# Designing a minibinder against phosphatidylethanolamine-binding protein

The target is phosphatidylethanolamine-binding protein: MALRITSPDFSDGEVIPKKFTCDAQDVSPKLEWKGPPANTESFALIMDDPDAPGGTWVHWVLYDVPADGRELPEKLPSQEQLASGSRQGRNDFGKIGYGGPCPPPGKPHRYFFKLYALDTKLNLKPGVTKADLERTMKSHIVAQAELVGKYGR

The starting binder is: MSLRYSERELERFLRELARLARRAERRGDRERAREFRFLYRRLSEAIESGMIEMINYFAGYAAELIREARR

This is the structural model for those sequences.
């Protein structure tokens, strides 16, 4: 079975609830996945918006998620090192962890939650960027999946 | 990350957003007025708090909308 990521809070291609955006609590949504390859040693996740002015805007960078992990709970703390062993990087807002959708009124933007199954733990310093993560994990990706949410006001 | 726009440019963006919001209101274009007022508020808040990345984020939208409104 191929790697698949879902959320109980919204379906692929559908609207992200306001709870997870700058219009409300701005907390991370619950995410769930299944079907990782047997040689998976960790997961990474990148959330970004390709529809922002001037190019892709990075909302969330997460890595060293445990190999036996199958979910991320709602409202992960904005911490570099999580109790689970997971680590969070710096988003394009300059913050550690999740920063939710925040487009102005107008055309909805697409938000990509990209999950990567890796054959190693990365042990990168906390606070790395999407670019740092991608460079390090490139040769270690054994599967990937994505969930797309939309948000507009 | 460093500021992508000078302080003078940011002041201009705020003045233009306010002007465009009032123009949209006079024309009854409620959606455009809401768009301009939102950006004015969020860009102002970001500037006042000194949050460089948030300034760059909303200023990018402001620059795009102001450019489009000139057509």
């Amino acid at each position: 079975m191929a790697l698949r990521i879902t959320s109980p809070d919204f379906s692929d291609g559908e609207v992200i609830p306001k709870k997870f955006t700058c219009d409300a609590q701005d907390v991370s949504p619950k995410l769930e996945w299944k079907g990782p390859p047997a040689n998976t040693e960790s997961f990474a996740l990148i959330m970004d918006d390709p529809d922002a002015p001037g190019g892709t805007w990075v909302h969330w960078v997460l890595y060293d998620v445990p190999a036996d992990g199958r979910e991320l709970p709602e409202k992960l703390p904005s911490q570099e090192q999580l109790a689970s062993g997971s680590r969070q990087g710096r988003n394009d807002f300059g913050k550690i962890g999740y920063g939710g959708p925040c487009p102005p009124p107008g055309k909805p933007h697409r938000y990509f939650f990209k999950l990567y199954a890796l054959d190693t733990k990365l042990n990168l310093k906390p606070g790395v960027t999407k670019a740092d993560l991608e460079r390090t994990m490139k040769s270690h990706i054994v599967a990937q999946a994505e969930l797309v949410g939309k948000y507009g006001r | 990350m460093s500021l992508r726009y000078s302080e003078r440019e940011l002041e201009r963006f705020l003045r233009e957003l306010a002007r465009l919001a009032r123009r949209a209101e006079r024309r009854g274009d409620r959606e455009r007025a809401r768009e301009f007022r939102f950006l004015y508020r969020r860009l102002s808040e970001a500037i006042e708090s000194g949050m460089i990345e948030m300034i760059n984020y909303f200023a990018g939208y402001a620059a795009e909308l102001i450019r489009e409104a000139r057509r």

Every structure and outcome here is a model's prediction, not an experimental measurement.

## Helices 2 and 3 against the target's loops

The first variant mutates the binder's glutamate 35 to isoleucine, tyrosine 61 to alanine and glutamate 64 to glutamine. The target is then predicted to be bound less well than by the starting design, which remains the current lead. Tyr61, on helix 3, normally lies against target Pro53 and Pro104 and hydrogen-bonds to target His109. Alanine lacks both ring and hydroxyl, a plausible cost, although the variant has no reliable pose to confirm it.

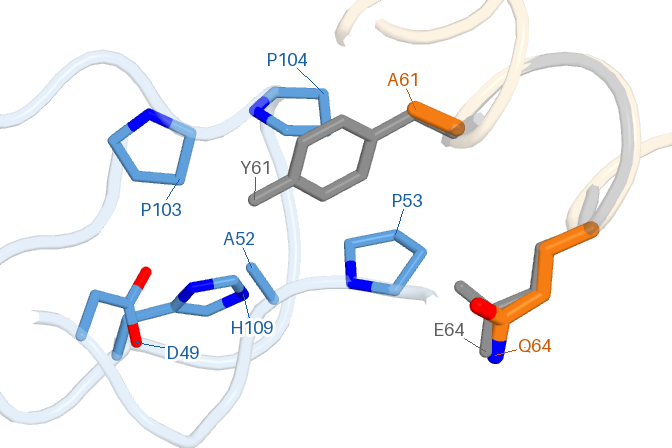
Tyrosine 61 to alanine and glutamate 64 to glutamine, overlaid on the earlier pose, with old side chains gray, new ones orange, and target residues including Pro53 and His109 blue. Here and below, any dashes link polar atoms that lie close in one sampled model; the description keeps to bonds found in a majority of the models.

For arginine 4 to glutamine, phenylalanine 38 to tyrosine and tyrosine 61 to glutamate, the predicted change in binding is a decrease. Binder Phe38, on helix 2, rests on target Pro104, Pro105 and Arg153. Prolines offer nonpolar surfaces that suit aromatic rings, so added polarity at 38 or 61 may hurt. The variant's placement is uncertain.

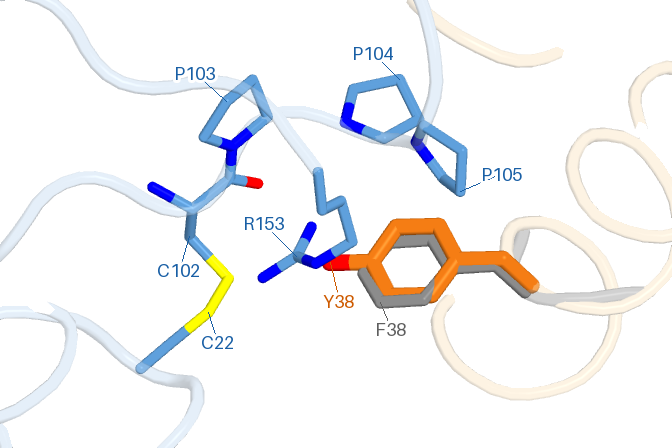
Phenylalanine 38 to tyrosine, overlaid on the earlier pose beside target Pro104, Pro105 and Arg153.

The binder with methionine 1 to glutamine, glutamate 53 to glycine and glutamate 64 to lysine is predicted to outbind the current lead by far. Met1 only grazed target Asp92, whereas the Gln1 amide hydrogen-bonds to the backbone of target Asp92 and Gly94. On helix 3, Gly53 gives up most contact with that loop but removes a negative charge near Asp92, and Lys64 settles against target Pro53. Any of these could help, and all three mutations are carried forward.

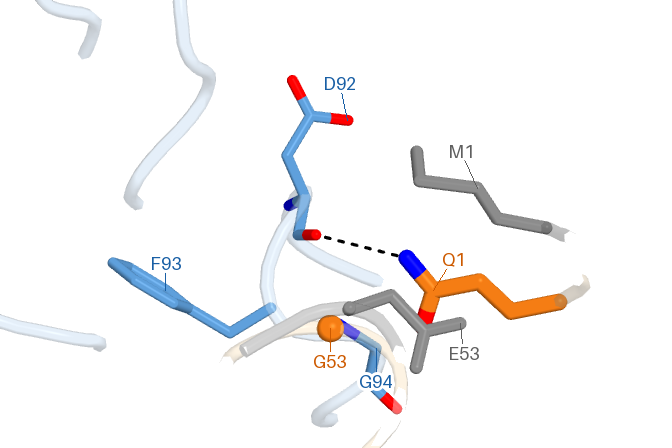
Glutamate 53 to glycine and methionine 1 to glutamine, with target Asp92, Phe93 and Gly94.

## Around target Trp57 and Phe93

With arginine 4 to asparagine, asparagine 56 to leucine and tyrosine 61 to leucine, the modelled hold is far looser than the current lead's. In the lead, Arg4 reaches from the N-terminal loop to target Trp57, which binder Asn56 also brushes. No dependable pose emerges, but a shorter residue 4 may miss Trp57, and leucine may be a poor substitute for the flat ring at 61.

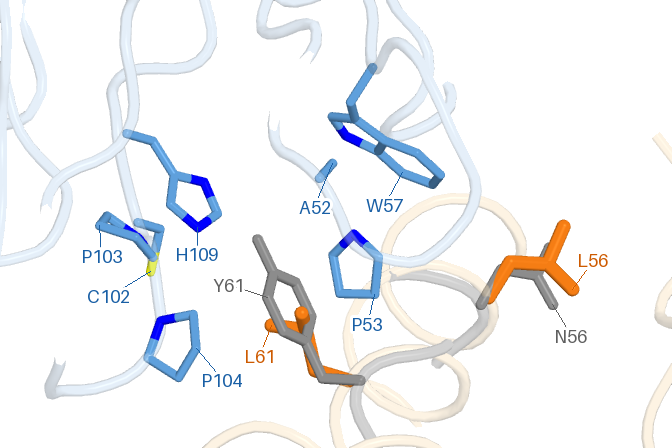
Tyrosine 61 to leucine and asparagine 56 to leucine, with target Pro53, Trp57 and His109.

Following arginine 4 to tryptophan and arginine 42 to leucine, the target is expected to be bound much more weakly. Binder Arg42, on helix 2, sits near target Arg153, so removing its charge should ease repulsion. Any such benefit is outweighed, perhaps by a poor fit of the bulky Trp4 against target Trp57. Without a trustworthy pose, the cause stays open.

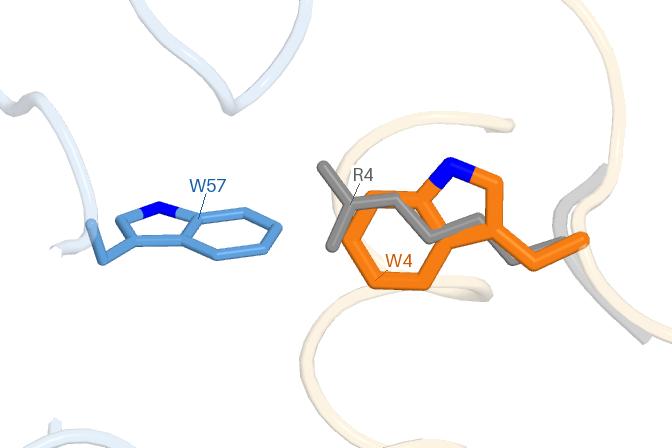
Arginine 4 to tryptophan, overlaid on the earlier pose beside target Trp57.

For isoleucine 47 to valine and methionine 54 to glutamate, computed binding increases. Position 47, on helix 2, makes no lasting target contact either way. Glu54, on helix 3, keeps methionine's contact with target Phe93 and adds a salt bridge to target Lys95, a likely contribution. Elsewhere, binder Phe58 gains contact with target Cys102, and binder Arg42 is no longer close to target Arg153. Both mutations join the current lead.

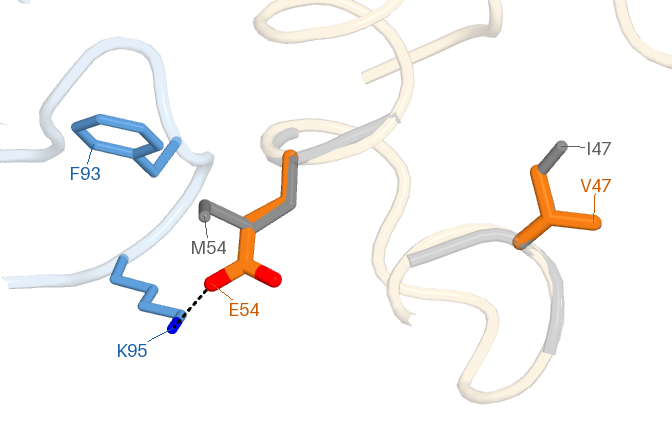
Methionine 54 to glutamate and isoleucine 47 to valine, with target Phe93 and Lys95.

## The binder's aromatic residues and their neighbours

The binder with arginine 34 to tryptophan, glutamate 35 to methionine and tyrosine 61 to tryptophan is predicted to underperform the current lead. On helix 2, Trp34 lies against target Pro105 and Arg153 but loses arginine's hydrogen bond to the Arg153 backbone, while Met35 makes only glancing contact. Trp61 keeps tyrosine's partners. The lost bond or the extra bulk may be responsible.

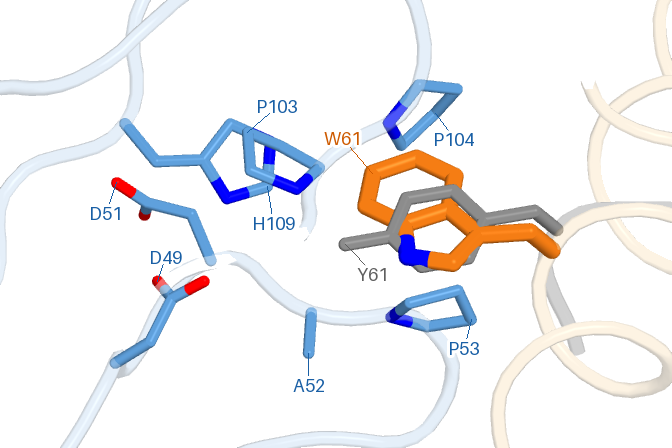
Tyrosine 61 to tryptophan, with target Pro53, Pro104 and His109.

With arginine 34 to glutamate, tyrosine 57 to leucine and phenylalanine 58 to tryptophan, the predicted grip is far looser. In the current lead, Tyr57 on helix 3 nestles against target Trp57, Phe93 and Cys102 and hydrogen-bonds to the Cys102 backbone. A leucine side chain cannot make that bond, and binder Trp58 may crowd Cys102. Both are inferences, since the variant cannot be placed reliably.

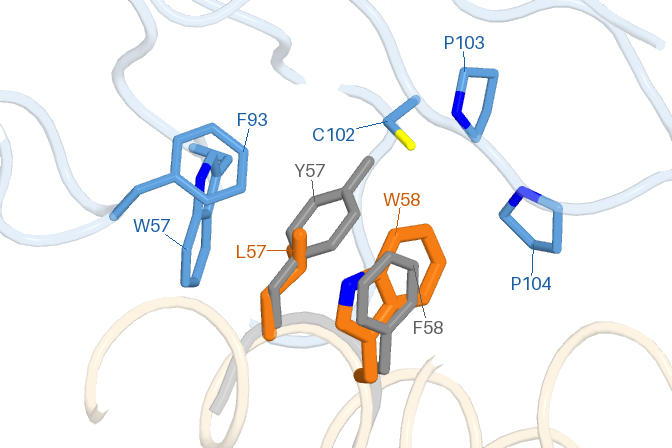
Tyrosine 57 to leucine and phenylalanine 58 to tryptophan, overlaid on the earlier pose beside target Trp57, Phe93 and Cys102.

After arginine 4 to lysine, phenylalanine 38 to tyrosine and lysine 64 to tyrosine, the target is predicted to be bound far less well. The first two mutations look conservative, yet the model finds no convincing pose. A hydroxyl at 38 may lack a partner among the target's prolines, or a ring at 64 may fit target Pro53 less well than lysine does.

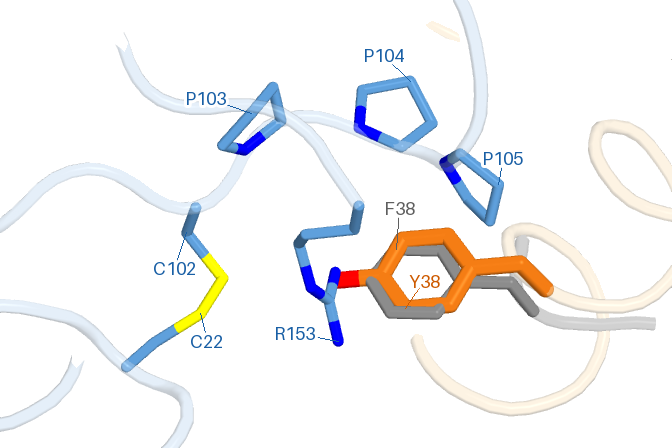
Phenylalanine 38 to tyrosine, with target Pro104, Pro105 and Arg153.

For arginine 34 to aspartate, phenylalanine 38 to tryptophan and arginine 42 to leucine, predicted binding falls sharply. All three lie on helix 2, and the resulting pose is uncertain. Aspartate cannot donate arginine's hydrogen bond to the target backbone, and tryptophan may be too large for the place Phe38 occupies.

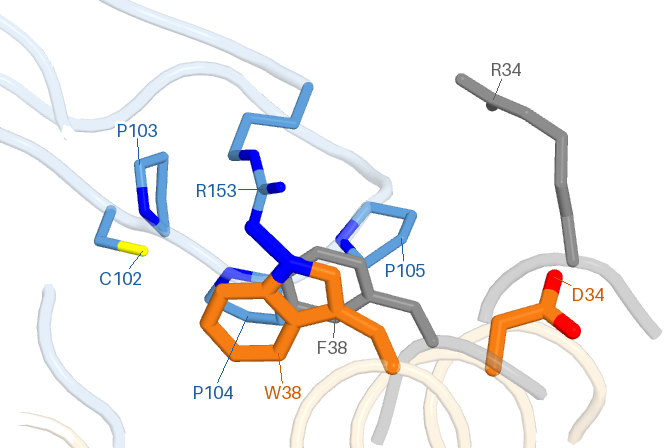
Phenylalanine 38 to tryptophan and arginine 34 to aspartate, with target Pro104, Pro105 and Arg153.

The binder with glutamate 35 to phenylalanine, phenylalanine 38 to tyrosine and tyrosine 57 to phenylalanine is computed to fall far short of the current lead. It removes a hydroxyl at 57, which bonds to target Cys102, and adds one at 38. No clear pose results. Each variant with Tyr38 has fared poorly, though always alongside other mutations.

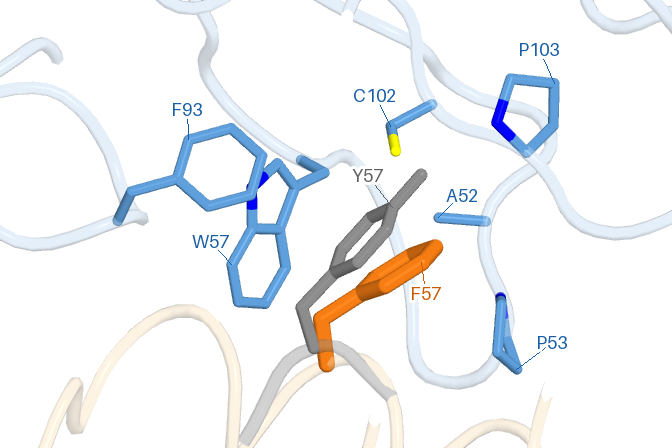
Tyrosine 57 to phenylalanine, overlaid on the earlier pose beside target Trp57, Phe93 and Cys102.

With glutamate 54 to phenylalanine, tyrosine 57 to glutamine and phenylalanine 58 to tyrosine, the modelled hold is much looser. Helix 3 loses the charge that pairs with target Lys95 and the ring that meets target Trp57 and Phe93. Glutamine can form hydrogen bonds but probably cannot replace that aromatic surface. The new contacts are unresolved.

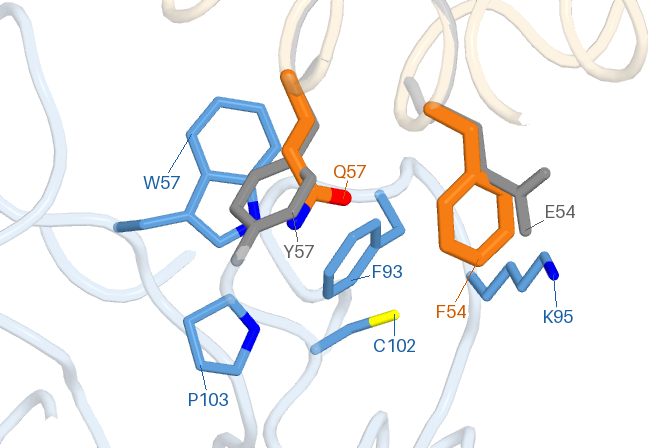
Tyrosine 57 to glutamine and glutamate 54 to phenylalanine, overlaid on the earlier pose beside target Trp57, Phe93 and Lys95.

Following glutamine 1 to valine, arginine 34 to glutamine and tyrosine 57 to isoleucine, the target is expected to be bound far more weakly. The original residues hydrogen-bond to the target backbone at Asp92, Arg153 and Cys102, respectively. Valine and isoleucine side chains cannot do this, which may explain why no dependable pose appears.

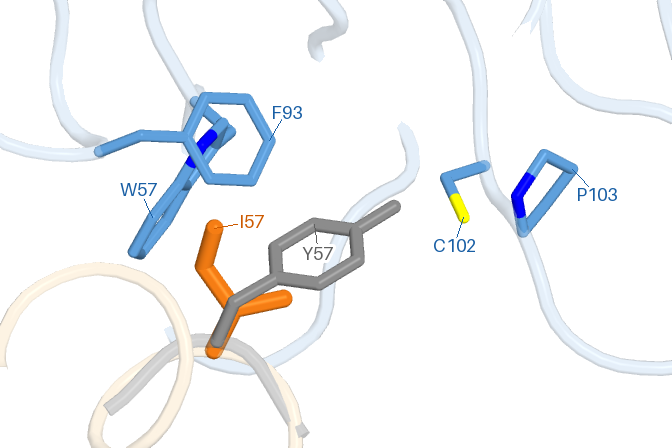
Tyrosine 57 to isoleucine, overlaid on the earlier pose beside target Trp57, Phe93 and Cys102.

## The rim near target Pro105 and Lys95

For arginine 34 to glutamate and glycine 60 to glutamate, predicted binding is essentially unchanged, and the current lead stays. Glu34 loses the bond to target Arg153 and only skims target Pro105, while Glu60, on helix 3, gains contact with target Pro53. These effects may cancel, or both may be small. The earlier loss involving Glu34 therefore more likely arose at 57 or 58.

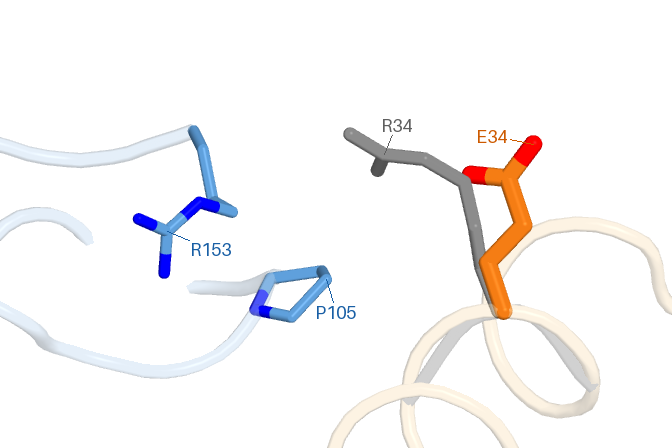
Arginine 34 to glutamate, with target Pro105 and Arg153.

The binder with glutamate 31 to aspartate, methionine 51 to aspartate and glycine 60 to glutamate is predicted to outbind the current lead. In the loop before helix 3, Asp51 forms a salt bridge with target Lys95, which methionine hardly reached. Position 31 makes no stable contact, and Glu60 only brushes target Pro53 and Gly54. Meanwhile binder Glu54 loses its own bridge to Lys95, and binder Phe58 its contact with target Cys102, so the contacts do not fully explain the gain. All three mutations are kept.

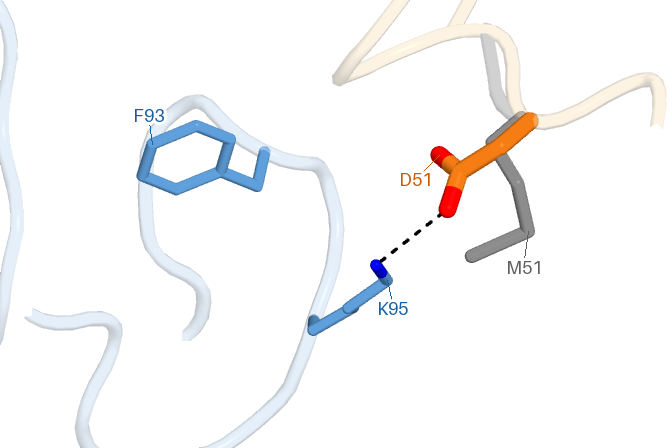
Methionine 51 to aspartate, with target Phe93 and Lys95.

With tyrosine 5 to phenylalanine, arginine 32 to serine and glutamate 35 to leucine, the computed hold is neither firmer nor looser. Positions 5 and 32 have no persistent target contact. Leu35 rests on target Pro104 and Pro105, where glutamate only grazed the latter, but more contact need not improve predicted binding. The mutations are not kept.

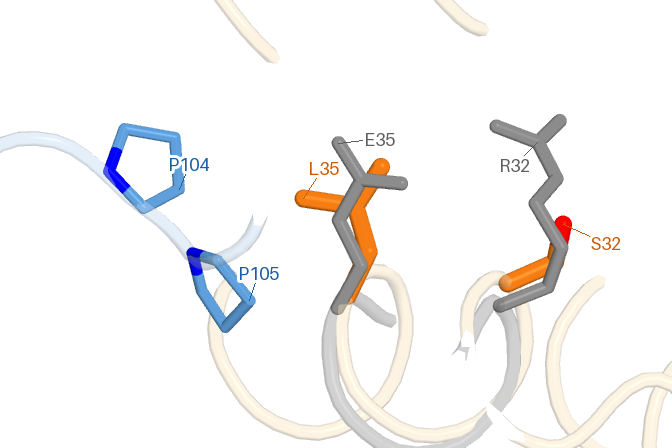
Glutamate 35 to leucine and arginine 32 to serine, with target Pro104 and Pro105.

## The contact face of helix 3

After glycine 53 to leucine, asparagine 56 to aspartate and tyrosine 57 to arginine, the target is predicted to be bound far less well. Binder Gly53 lies close to target Trp57, Asp92 and Phe93, where leucine may be cramped, and arginine replaces the Tyr57 ring with a flexible, charged chain. The pose is too uncertain to separate these explanations.

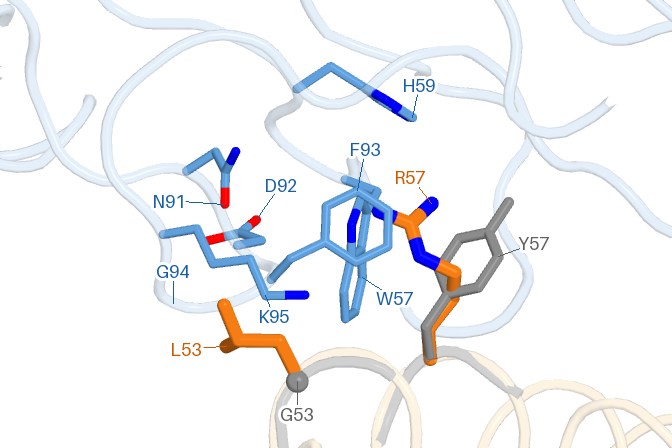
Tyrosine 57 to arginine and glycine 53 to leucine, overlaid on the earlier pose beside target Trp57, Asp92 and Phe93.

For glutamate 25 to arginine and tyrosine 61 to histidine, modelled binding shows no real change, and the current lead stays. Position 25, on helix 1, makes no steady contact. His61 still meets target Pro53 and Pro104 but no longer target His109, suggesting that a modest ring against the prolines is what matters here.

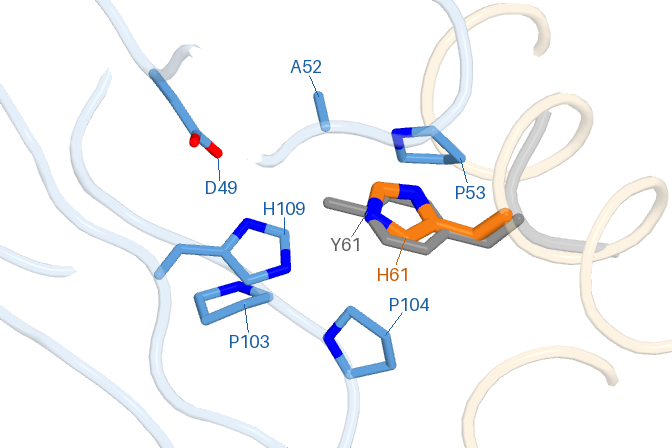
Tyrosine 61 to histidine, with target Pro53, Pro104 and His109.

## The whole interface

The best design overall is: QSLRYSERELERFLRELARLARRAERRGDRDRAREFRFLYRRLSEAVESGDIGEINYFAEYAAKLIREARR

It carries Gln1, Asp31, Val47, Asp51, Gly53, Glu54, Glu60 and Lys64. It is predicted to bind far better than the starting design, through a confidently modelled interface.

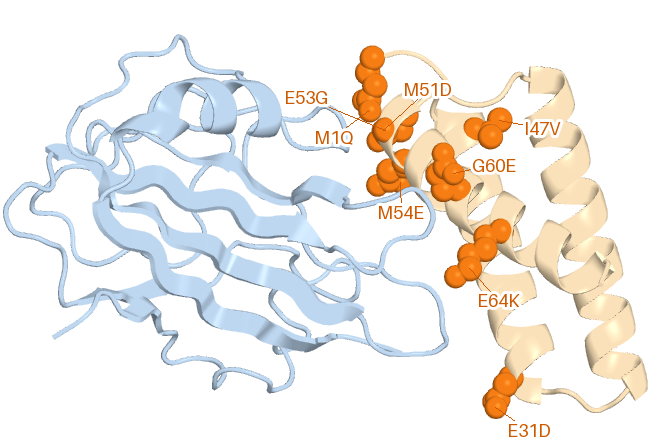
The final complex, with the target pale blue, the binder pale orange and side chains that differ from the start as orange spheres.

The predictions favor aromatic residues at binder positions 38, 57 and 61. Phenylalanine suits 38, against target Pro104, Pro105 and Arg153. Tyrosine suits 57, meeting target Trp57 and Phe93 while bonding to the Cys102 backbone. Tyrosine or histidine suits 61, against target Pro53 and Pro104.

Around these, the favored design uses Gln1 to hydrogen-bond to the target backbone at Asp92 and Gly94, a small residue at 53, and an acidic side chain within reach of target Lys95. Binder Leu39 and Lys64 cover target Pro104 and Pro53, respectively. Binder Arg34 bonds to the backbone of target Arg153 but appears replaceable.

The predictions argue against replacing Tyr57, enlarging Phe38, or putting a nonaromatic residue or tryptophan at 61, and every variant that replaces Arg4 also fares worse. Because the mutations always come in groups, each of these preferences is an inference from the overall pattern.